Nanobody substitutions against Pseudomonas FlgA

The binder covers a surface made mostly of loops on FlgA, the flagellar basal body P-ring formation protein. Exposed valine and proline side chains lie there among glutamines, arginines and an aspartate. All structures and binding effects described here come from computational prediction, and none from a laboratory measurement.

Target sequence, possibly a single domain: MPAQVRLFRNVVTVMRPLKRDAIVSEEDVALRERDVSSLGQGFLASLDQAVGQKVVRQMVIDQVITPVALEQPQMIHKGDQVVIIARSGSLAVRMPGEAMSDGGFNEQIRVKNLNSQRVIKANVTGPGQVEVAM

Starting nanobody: EVQLVESGGGLVQPGGSLRLSCTTSTSLSSLLSTGWYRQAPGKQRELVASISKDGDTYYADSMKGRFTISRDNARNTVFLEMNNLTTEDTAVYYCNANRELKGGGTQEYWGQGTQVTVSS

Structure prediction before any mutation:
């Protein structure tokens, strides 16, 4: 048997099959000890790095989750009606908008203000919600 | 490059039992997981059960308590024991296997399928 370096770490693994585009829940993953010495795409060491992320390719039971297998879920899609929140201190103003591109959390996207018809840049802060600084 | 051969399908009456077998062309210890899917006419293929290299099992909710997945590593064979069958279990049953690729991800393999028919 050839001599090899083996490194065992607790890593995030899949507890039940996950389809493409699924959002990872706490029941889907667990930390398990695995030999990570040959994982060229890396691994995740904490469950919170996986929970809430979107699966980009089908995964099977016991598979080690790599960072490239997950992506931030889209919260807003092009054409969605959204709420634009403009904040100045404790004042918040809500305006109707239409998303001009897809976006995930904290991503800056173009949004058309439906009251003014102007296109502005706003940050995604949640499903159907964007924010601009006043 | 991994070949999967199913056997054990057939006709059975409601309430009956069948045991499906899947023989793999490689050691089961070289596969991340093996398992069973089924597809009824006009339906999407669905997971029935899977077993990992370490022996961890997963069952779809509708199969729990009636179906048991197991394996014989010496014979490179995975089994699905199906009990208390109903007409809703009529489907083609496919063996499935996944091999972990270097760097992450998997290569998926499928058998040709075996027919299970439950009817009086």
């Amino acid at each position: 048997m050839p001599a090899q370096v083996r490194l065992f770490r607790n890593v995030v693994t899949v507890m039940r099959p996950l389809k493409r585009d699924a959002i990872v829940s706490e029941e889907d993953v667990a930390l398990r000890e695995r030999d990570v010495s040959s994982l060229g795409q890396g691994f995740l060491a904490s469950l919170d790095q996986a929970v809430g992320q979107k699966v980009v390719r089908q995964m099977v039971i016991d598979q080690v989750i790599t960072p490239v297998a997950l992506e931030q879920p889209q919260m807003i899609h092009k054409g969605d009606q959204v709420v634009i929140i403009a904040r100045s201190g404790s004042l918040a103003v809500r305006m109707p908008g239409e998303a001009m591109s897809d976006g995930g959390f904290n991503e800056q996207i173009r949004v058309k203000n439906l009251n003014s018809q102007r296109v502005i840049k706003a940050n995604v802060t949640g499903p159907g919600q964007v924010e601009v600084a006043m | 490059e991994v070949q999967l051969v199913e056997s054990g399908g057939g006709l059975v009456q409601p309430g009956g039992s069948l045991r499906l077998s899947c023989t793999t062309s490689t050691s089961l210890s070289s596969l991340l997981s093996t398992g069973w899917y089924r597809q009824a006419p006009g339906k999407q293929r669905e997971l029935v059960a899977s077993i990992s290299k370490d022996g961890d099992t997963y069952y779809a909710d509708s199969m729990k308590g009636r179906f048991t997945i197991s394996r014989d590593n010496a014979r490179n064979t995975v089994f699905l024991e199906m009990n208390n069958l109903t007409t809703e279990d009529t489907a083609v049953y496919y063996c499935n296997a996944n091999r972990e690729l270097k760097g992450g991800g998997t290569q998926e393999y499928w058998g040709q399928g075996t027919q299970v028919t439950v009817s009086s």

Numbering runs sequentially along each chain, with no antibody scheme. In the starting model, L32 in the binder's CDR1 lies against target V60, D62 and Q63. Framework L47 and CDR2 Y58 cover target P17, with Y58 also reaching target R16. In CDR3, T106 rests on target Q63 and E108 hydrogen bonds to target Q58. Every substitution is made in the binder, on the best design so far.

Candidate 1. The substitutions are G to Y at position 103 and G to H at position 104, in CDR3. G103 shares a backbone hydrogen bond with target Q41, while G104 only grazes target Q41 and T66. With both installed, the nanobody is predicted to be an inferior binder. The model finds no reliable placement for it. Glycine allows tight turns and close backbone approach, which two rings may prevent, though their effects cannot be separated.

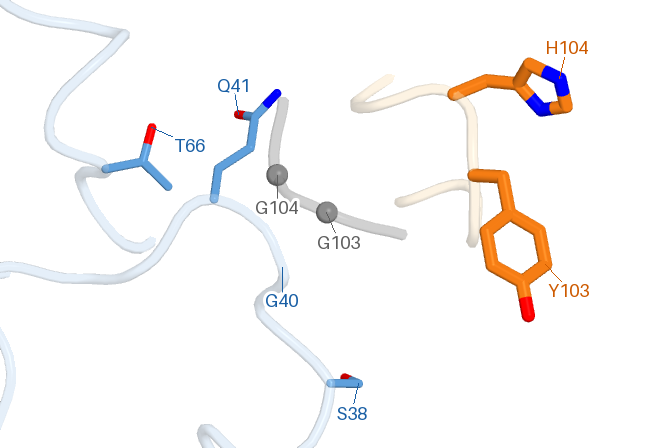
G to Y at position 103 and G to H at position 104, laid onto the earlier pose near target S38, G40, Q41 and T66, with old side chains gray, new ones orange and target residues blue. Each close-up shows one of several predicted models, with close polar atoms joined by dashes; the text goes by what most predictions agree on, which may be fewer bonds.

Candidate 2. In CDR2, the substitutions are S to Y at position 52 and D to Y at position 54. S52 sits against target D62, and D54 holds a like charge near that same aspartate. If we introduce the pair, we expect looser binding. No dependable pose emerges. Removing a repulsion should help in principle, so crowding is a possible cause, but neither tyrosine can be singled out.

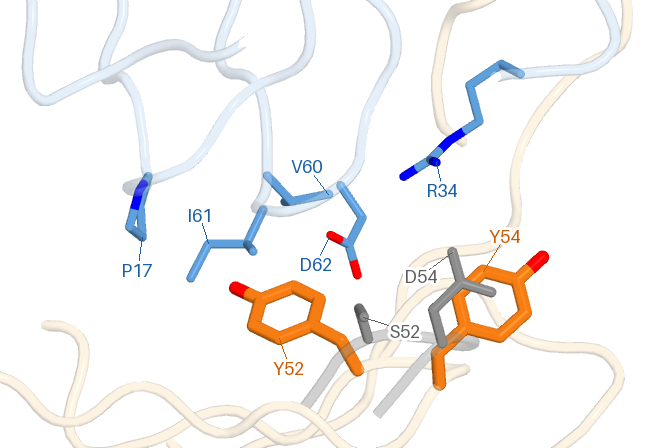
S to Y at position 52 and D to Y at position 54, with target P17, R34, V60, I61 and D62.

Candidate 3. This is G to L at position 104 alone, replacing the glycine that brushes target Q41 and T66. The variant's predicted affinity, set against the best design so far, comes out behind. Its position on the target is uncertain, leaving no contacts to interpret. The loop may need glycine's flexibility here.

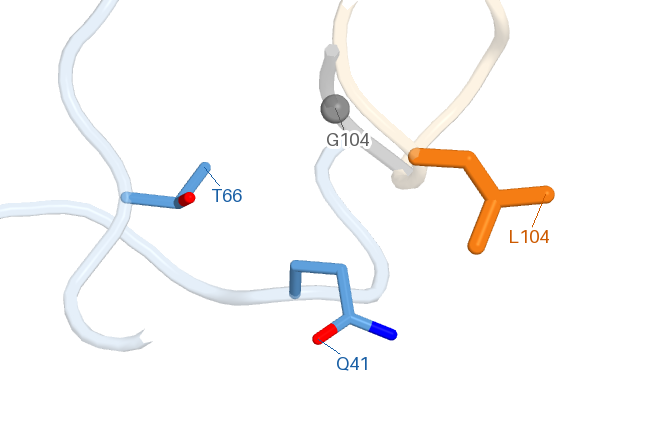
G to L at position 104, with target Q41 and T66.

Candidate 4. The substitution is N to R at position 98, where the CDR3 asparagine rests against target V60. If tested, it is expected to fall behind the best design so far. The model cannot settle on a bound arrangement. A long, charged side chain is plausibly a poor replacement for a compact, neutral one beside a valine.

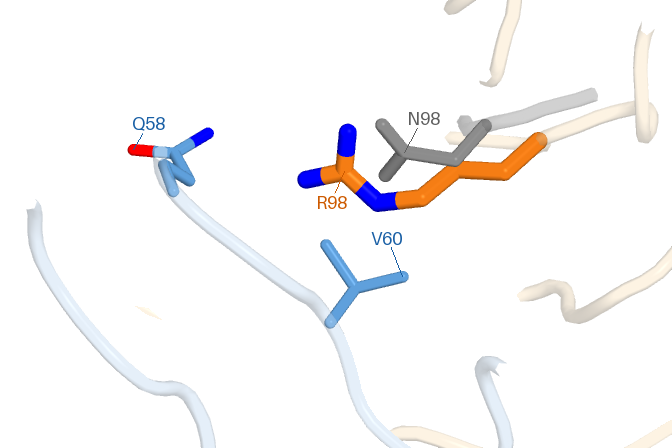
N to R at position 98, with target Q58 and V60.

Candidate 5. N to W at position 98 puts a large aromatic ring in place of the same asparagine on target V60. With tryptophan installed, the model predicts an inferior binder. Again there is no trustworthy pose. Tryptophan can cover a valine well, but there may be too little room here.

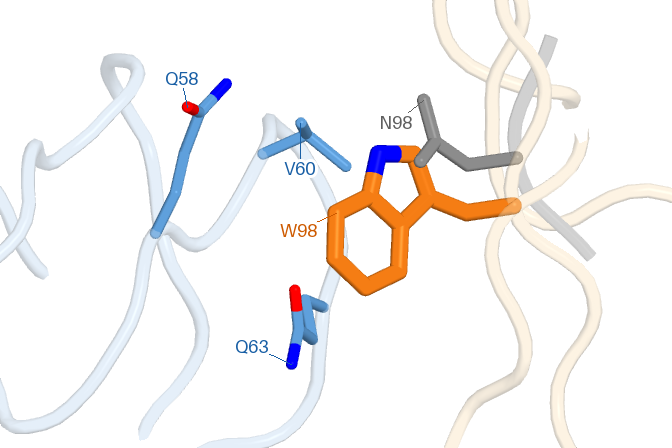
N to W at position 98, with target Q58, V60 and Q63.

Candidate 6. N to I at position 98 exchanges the amide next to target V60 for a hydrocarbon of similar size. If we introduce it, the prediction is looser binding. This complex is also poorly defined. Size alone cannot explain all three replacements, so asparagine's particular shape or polarity probably matters. The starting design remains the best so far.

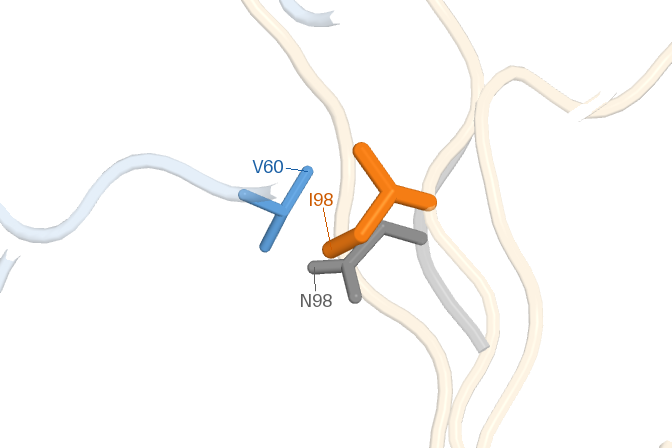
N to I at position 98, with target V60.

Candidate 7. The substitutions are D to P at position 56 in CDR2 and G to E at position 105 in CDR3. D56 forms a salt bridge with target R32 but also lies near the negative target D62. G105 hardly reaches target Q63. The computed affinity of this variant comes out ahead of the best design so far, and both substitutions are carried forward. P56 only skims target R32, I61 and D62, while E105 forms a salt bridge with target R57. The backbone of binder G104 gains a hydrogen bond to target Q63, and binder G103 loses its bond to target Q41. Relief of repulsion, the new charge pair or both could account for the gain.

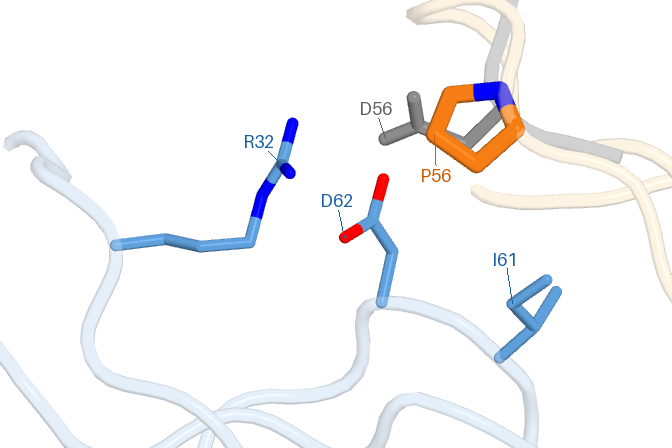
D to P at position 56, with target R32, I61 and D62.

Candidate 8. G to T at position 104 replaces the glycine whose backbone now bonds to target Q63. If tested, it should, by prediction, trail the best design so far. T104 hydrogen bonds to target R57 and leans on target T66, but the backbone bond is gone and binder T106 comes off target Q63. As before, a side chain here seems to disturb the way the loop sits.

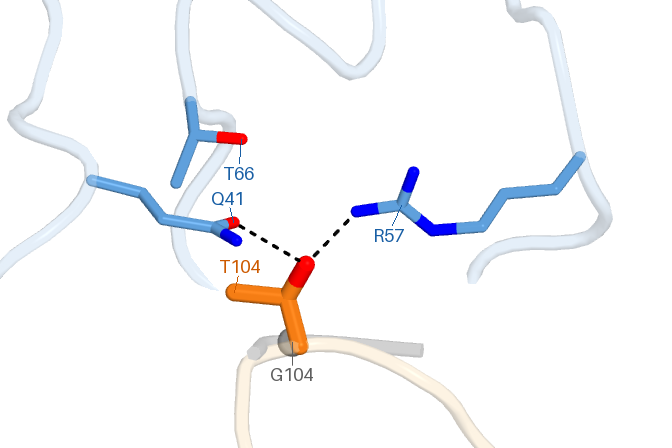
G to T at position 104, with the old binder laid onto the new pose near target Q41, R57 and T66.

Candidate 9. The substitution is P to N at position 56, where proline has only glancing contact with target R32, I61 and D62. With asparagine installed, the nanobody is predicted to be a superior binder, and it becomes the best design so far. N56 settles against target I61 and D62 and hydrogen bonds to D62. Elsewhere, binder E100 gains a salt bridge with target R34. Asparagine likely suits this spot because it resembles the original aspartate in size but offers D62 a hydrogen bond donor without a competing charge.

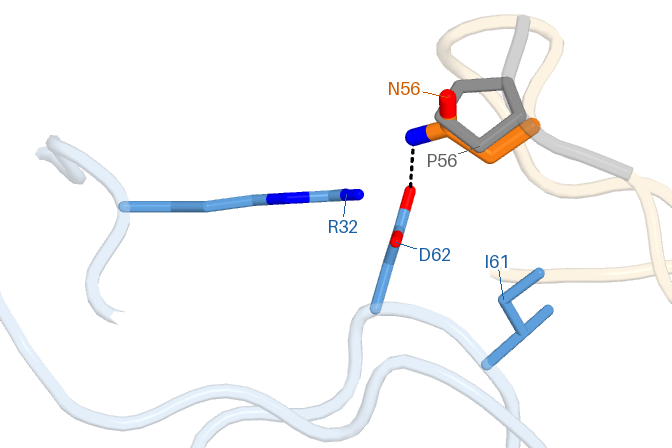
P to N at position 56, with target R32, I61 and D62.

Candidate 10. G to L at position 104 returns on the updated design, in which the glycine's backbone bonds to target Q63. If we introduce it, the modelled result is looser binding. L104 keeps that bond and nestles against target L39, V64 and T66. However, binder N56 no longer rests on target D62, binder T106 leaves target Q63, and binder G103 loses a backbone hydrogen bond it has acquired with target S38. The hydrophobic contact apparently fails to repay these shifts.

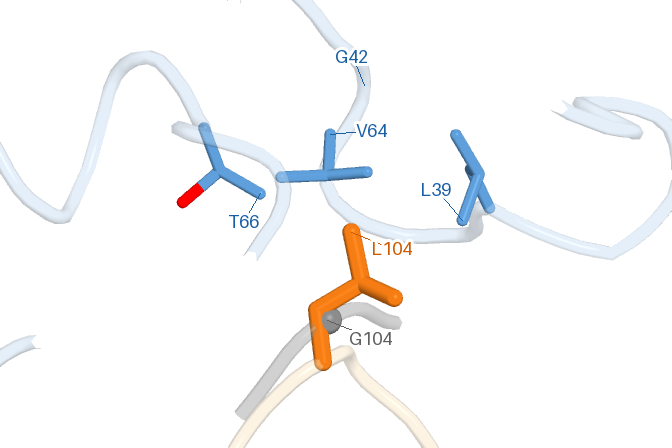
G to L at position 104, with target L39, G42, V64 and T66.

Candidate 11. E to Y at position 105 replaces the glutamate paired with target R57. The predicted affinity, set against the best design so far, comes out behind. Y105 lies against R57 but cannot form a salt bridge. Binder L32 also loses touch with target D62, binder E100 with target R34, and binder G103 with target S38. This suggests that a negative charge serves better than a ring beside this arginine.

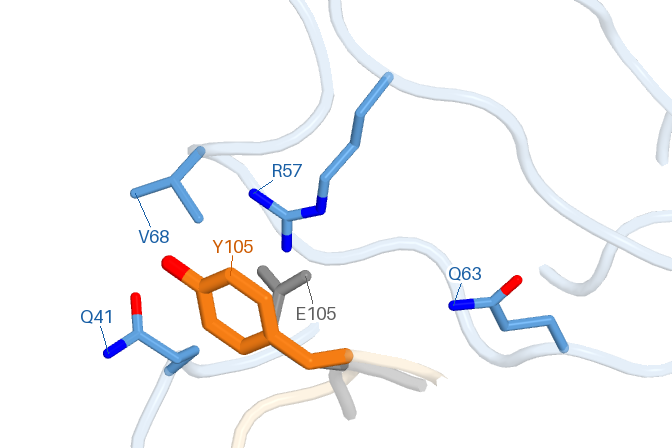
E to Y at position 105, with target Q41, R57, Q63 and V68.

Candidate 12. The substitutions are S to Y at position 50 in CDR2 and N to H at position 98. S50 is at the edge of contact with target P17 and I61, and N98 rests on target V60. If tested, the pair is expected to land far behind the best design so far. Y50 presses on P17 and I61, and H98 stays on V60, while binder N56 slips off target D62. The contacts do not explain so large a drop, and either substitution could be responsible.

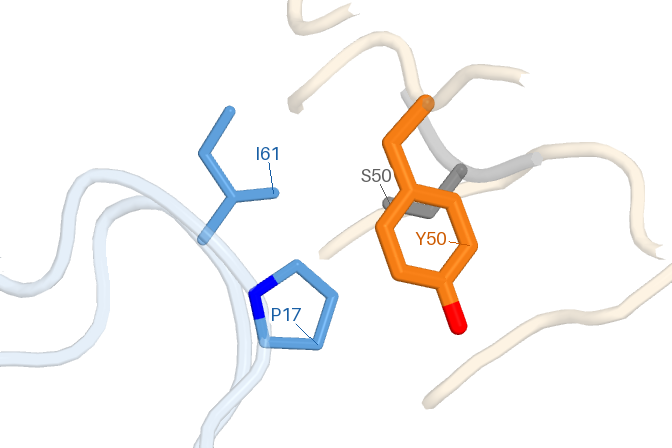
S to Y at position 50, with target P17 and I61.

Candidate 13. G to P at position 103 replaces the glycine that bonds backbone to backbone with target S38. With proline installed, the computed outcome is an inferior binder. P103 merely brushes target Q41, the S38 bond is absent, and binder E100 loses its salt bridge with target R34. Proline restricts the backbone and lacks an amide hydrogen, so this fits the earlier suggestion that the turn depends on glycine.

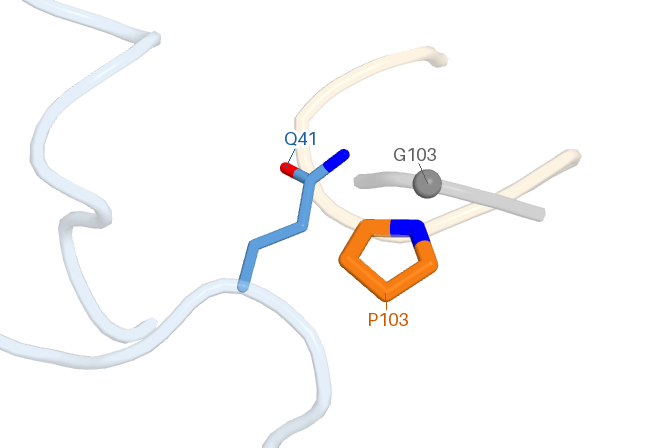
G to P at position 103, with the old binder laid onto the new pose near target Q41.

Candidate 14. D to Y at position 54, now on its own, replaces the aspartate whose charge lies near target D62. If we introduce it, we expect tighter binding, and this becomes the best design so far. Y54 rests against target R34 and D62, although binder E100 gives up its salt bridge with R34. The likely benefit is the exchange of a repulsion for a neutral ring that can lie along an arginine. The result of candidate 2 may therefore reflect the tyrosine at position 52, though the surrounding design also differs.

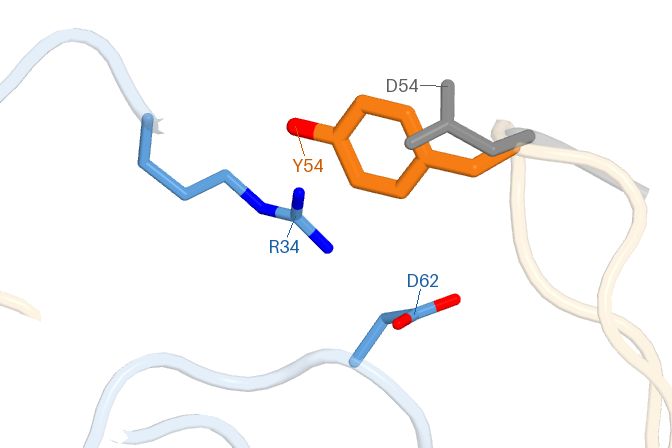
D to Y at position 54, with target R34 and D62.

Candidate 15. The substitutions are L to M at position 32 and S to K at position 50. L32 covers target V60, D62 and Q63, while S50 scarcely meets target P17 and I61. The modelled affinity comes out behind that of the best design so far. M32 keeps leucine's partners, and K50 remains marginal. Binder E100 gains a hydrogen bond and close contact with target Q63, and the G103 backbone switches from target S38 to R57. Binder S33 loses contact with target V60, as does binder T106 with target Q63. The rearrangement may be costly, but it cannot be assigned to either substitution.

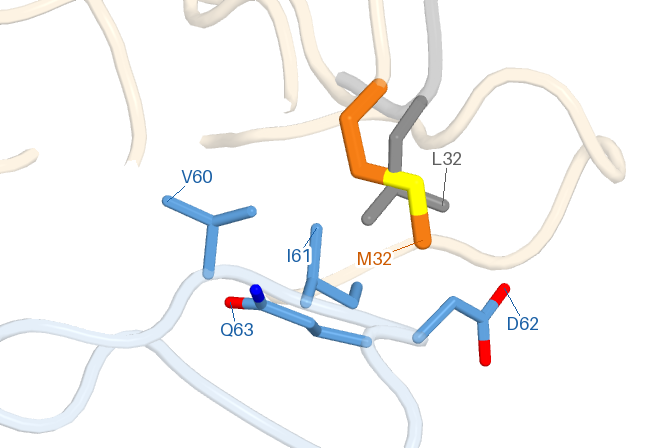
L to M at position 32, with target V60, I61, D62 and Q63.

Candidate 16. The substitutions are S to D at position 50 and Y to M at position 58. S50 lightly touches target P17 and I61, and Y58 lies across target R16 and P17. If tested, this variant is predicted to finish far behind the best design so far. D50 and binder S52 now meet target I61, while M58 keeps only R16. Binder G103 again trades target S38 for R57, binder L32 leaves target D62, and binder T106 leaves target Q63. Taking a ring off the proline and placing a charge beside an isoleucine are both plausible causes.

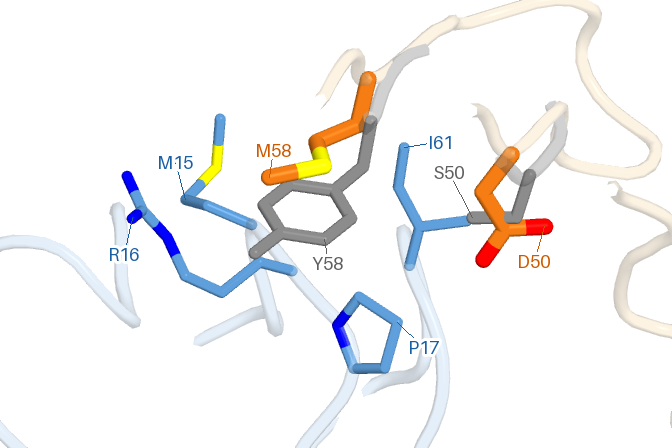
Y to M at position 58 and S to D at position 50, with target M15, R16, P17 and I61.

The best design overall is candidate 14, carrying D to Y at position 54, D to N at position 56 and G to E at position 105. It is predicted to bind far better than the start, with moderate confidence in the modelled interface.

Final nanobody: EVQLVESGGGLVQPGGSLRLSCTTSTSLSSLLSTGWYRQAPGKQRELVASISKYGNTYYADSMKGRFTISRDNARNTVFLEMNNLTTEDTAVYYCNANRELKGGETQEYWGQGTQVTVSS

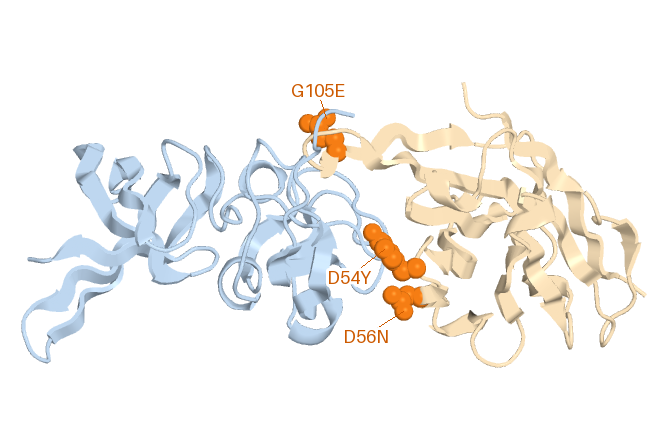
The final complex, with the target pale blue, the binder pale orange and the side chains that differ from the start as orange spheres.

The predictions favor neutral partners around target D62: hydrogen bond donors at binder S52 and N56, and an aromatic Y54 that also reaches target R34. They favor keeping binder L32, S33 and the compact amide of N98 over target V60, with binder L47 and the ring of Y58 over target P17. In CDR3, they favor glycines at positions 103 and 104, whose backbones bond to target S38 and Q63, along with T106 on target Q63 and E108 bonded to target Q58. Glutamate is preferred to tyrosine at position 105, although its salt bridge with target R57 is not among the main contacts of the final model.

The predictions argue against negative charge beside target D62, side chains on the two CDR3 glycines, and replacing binder N98. Keeping the small serine at binder position 50 also looks safest, though its replacements appear only in pairs. On this surface, a new local contact often comes with a predicted loss in binding when established contacts are displaced.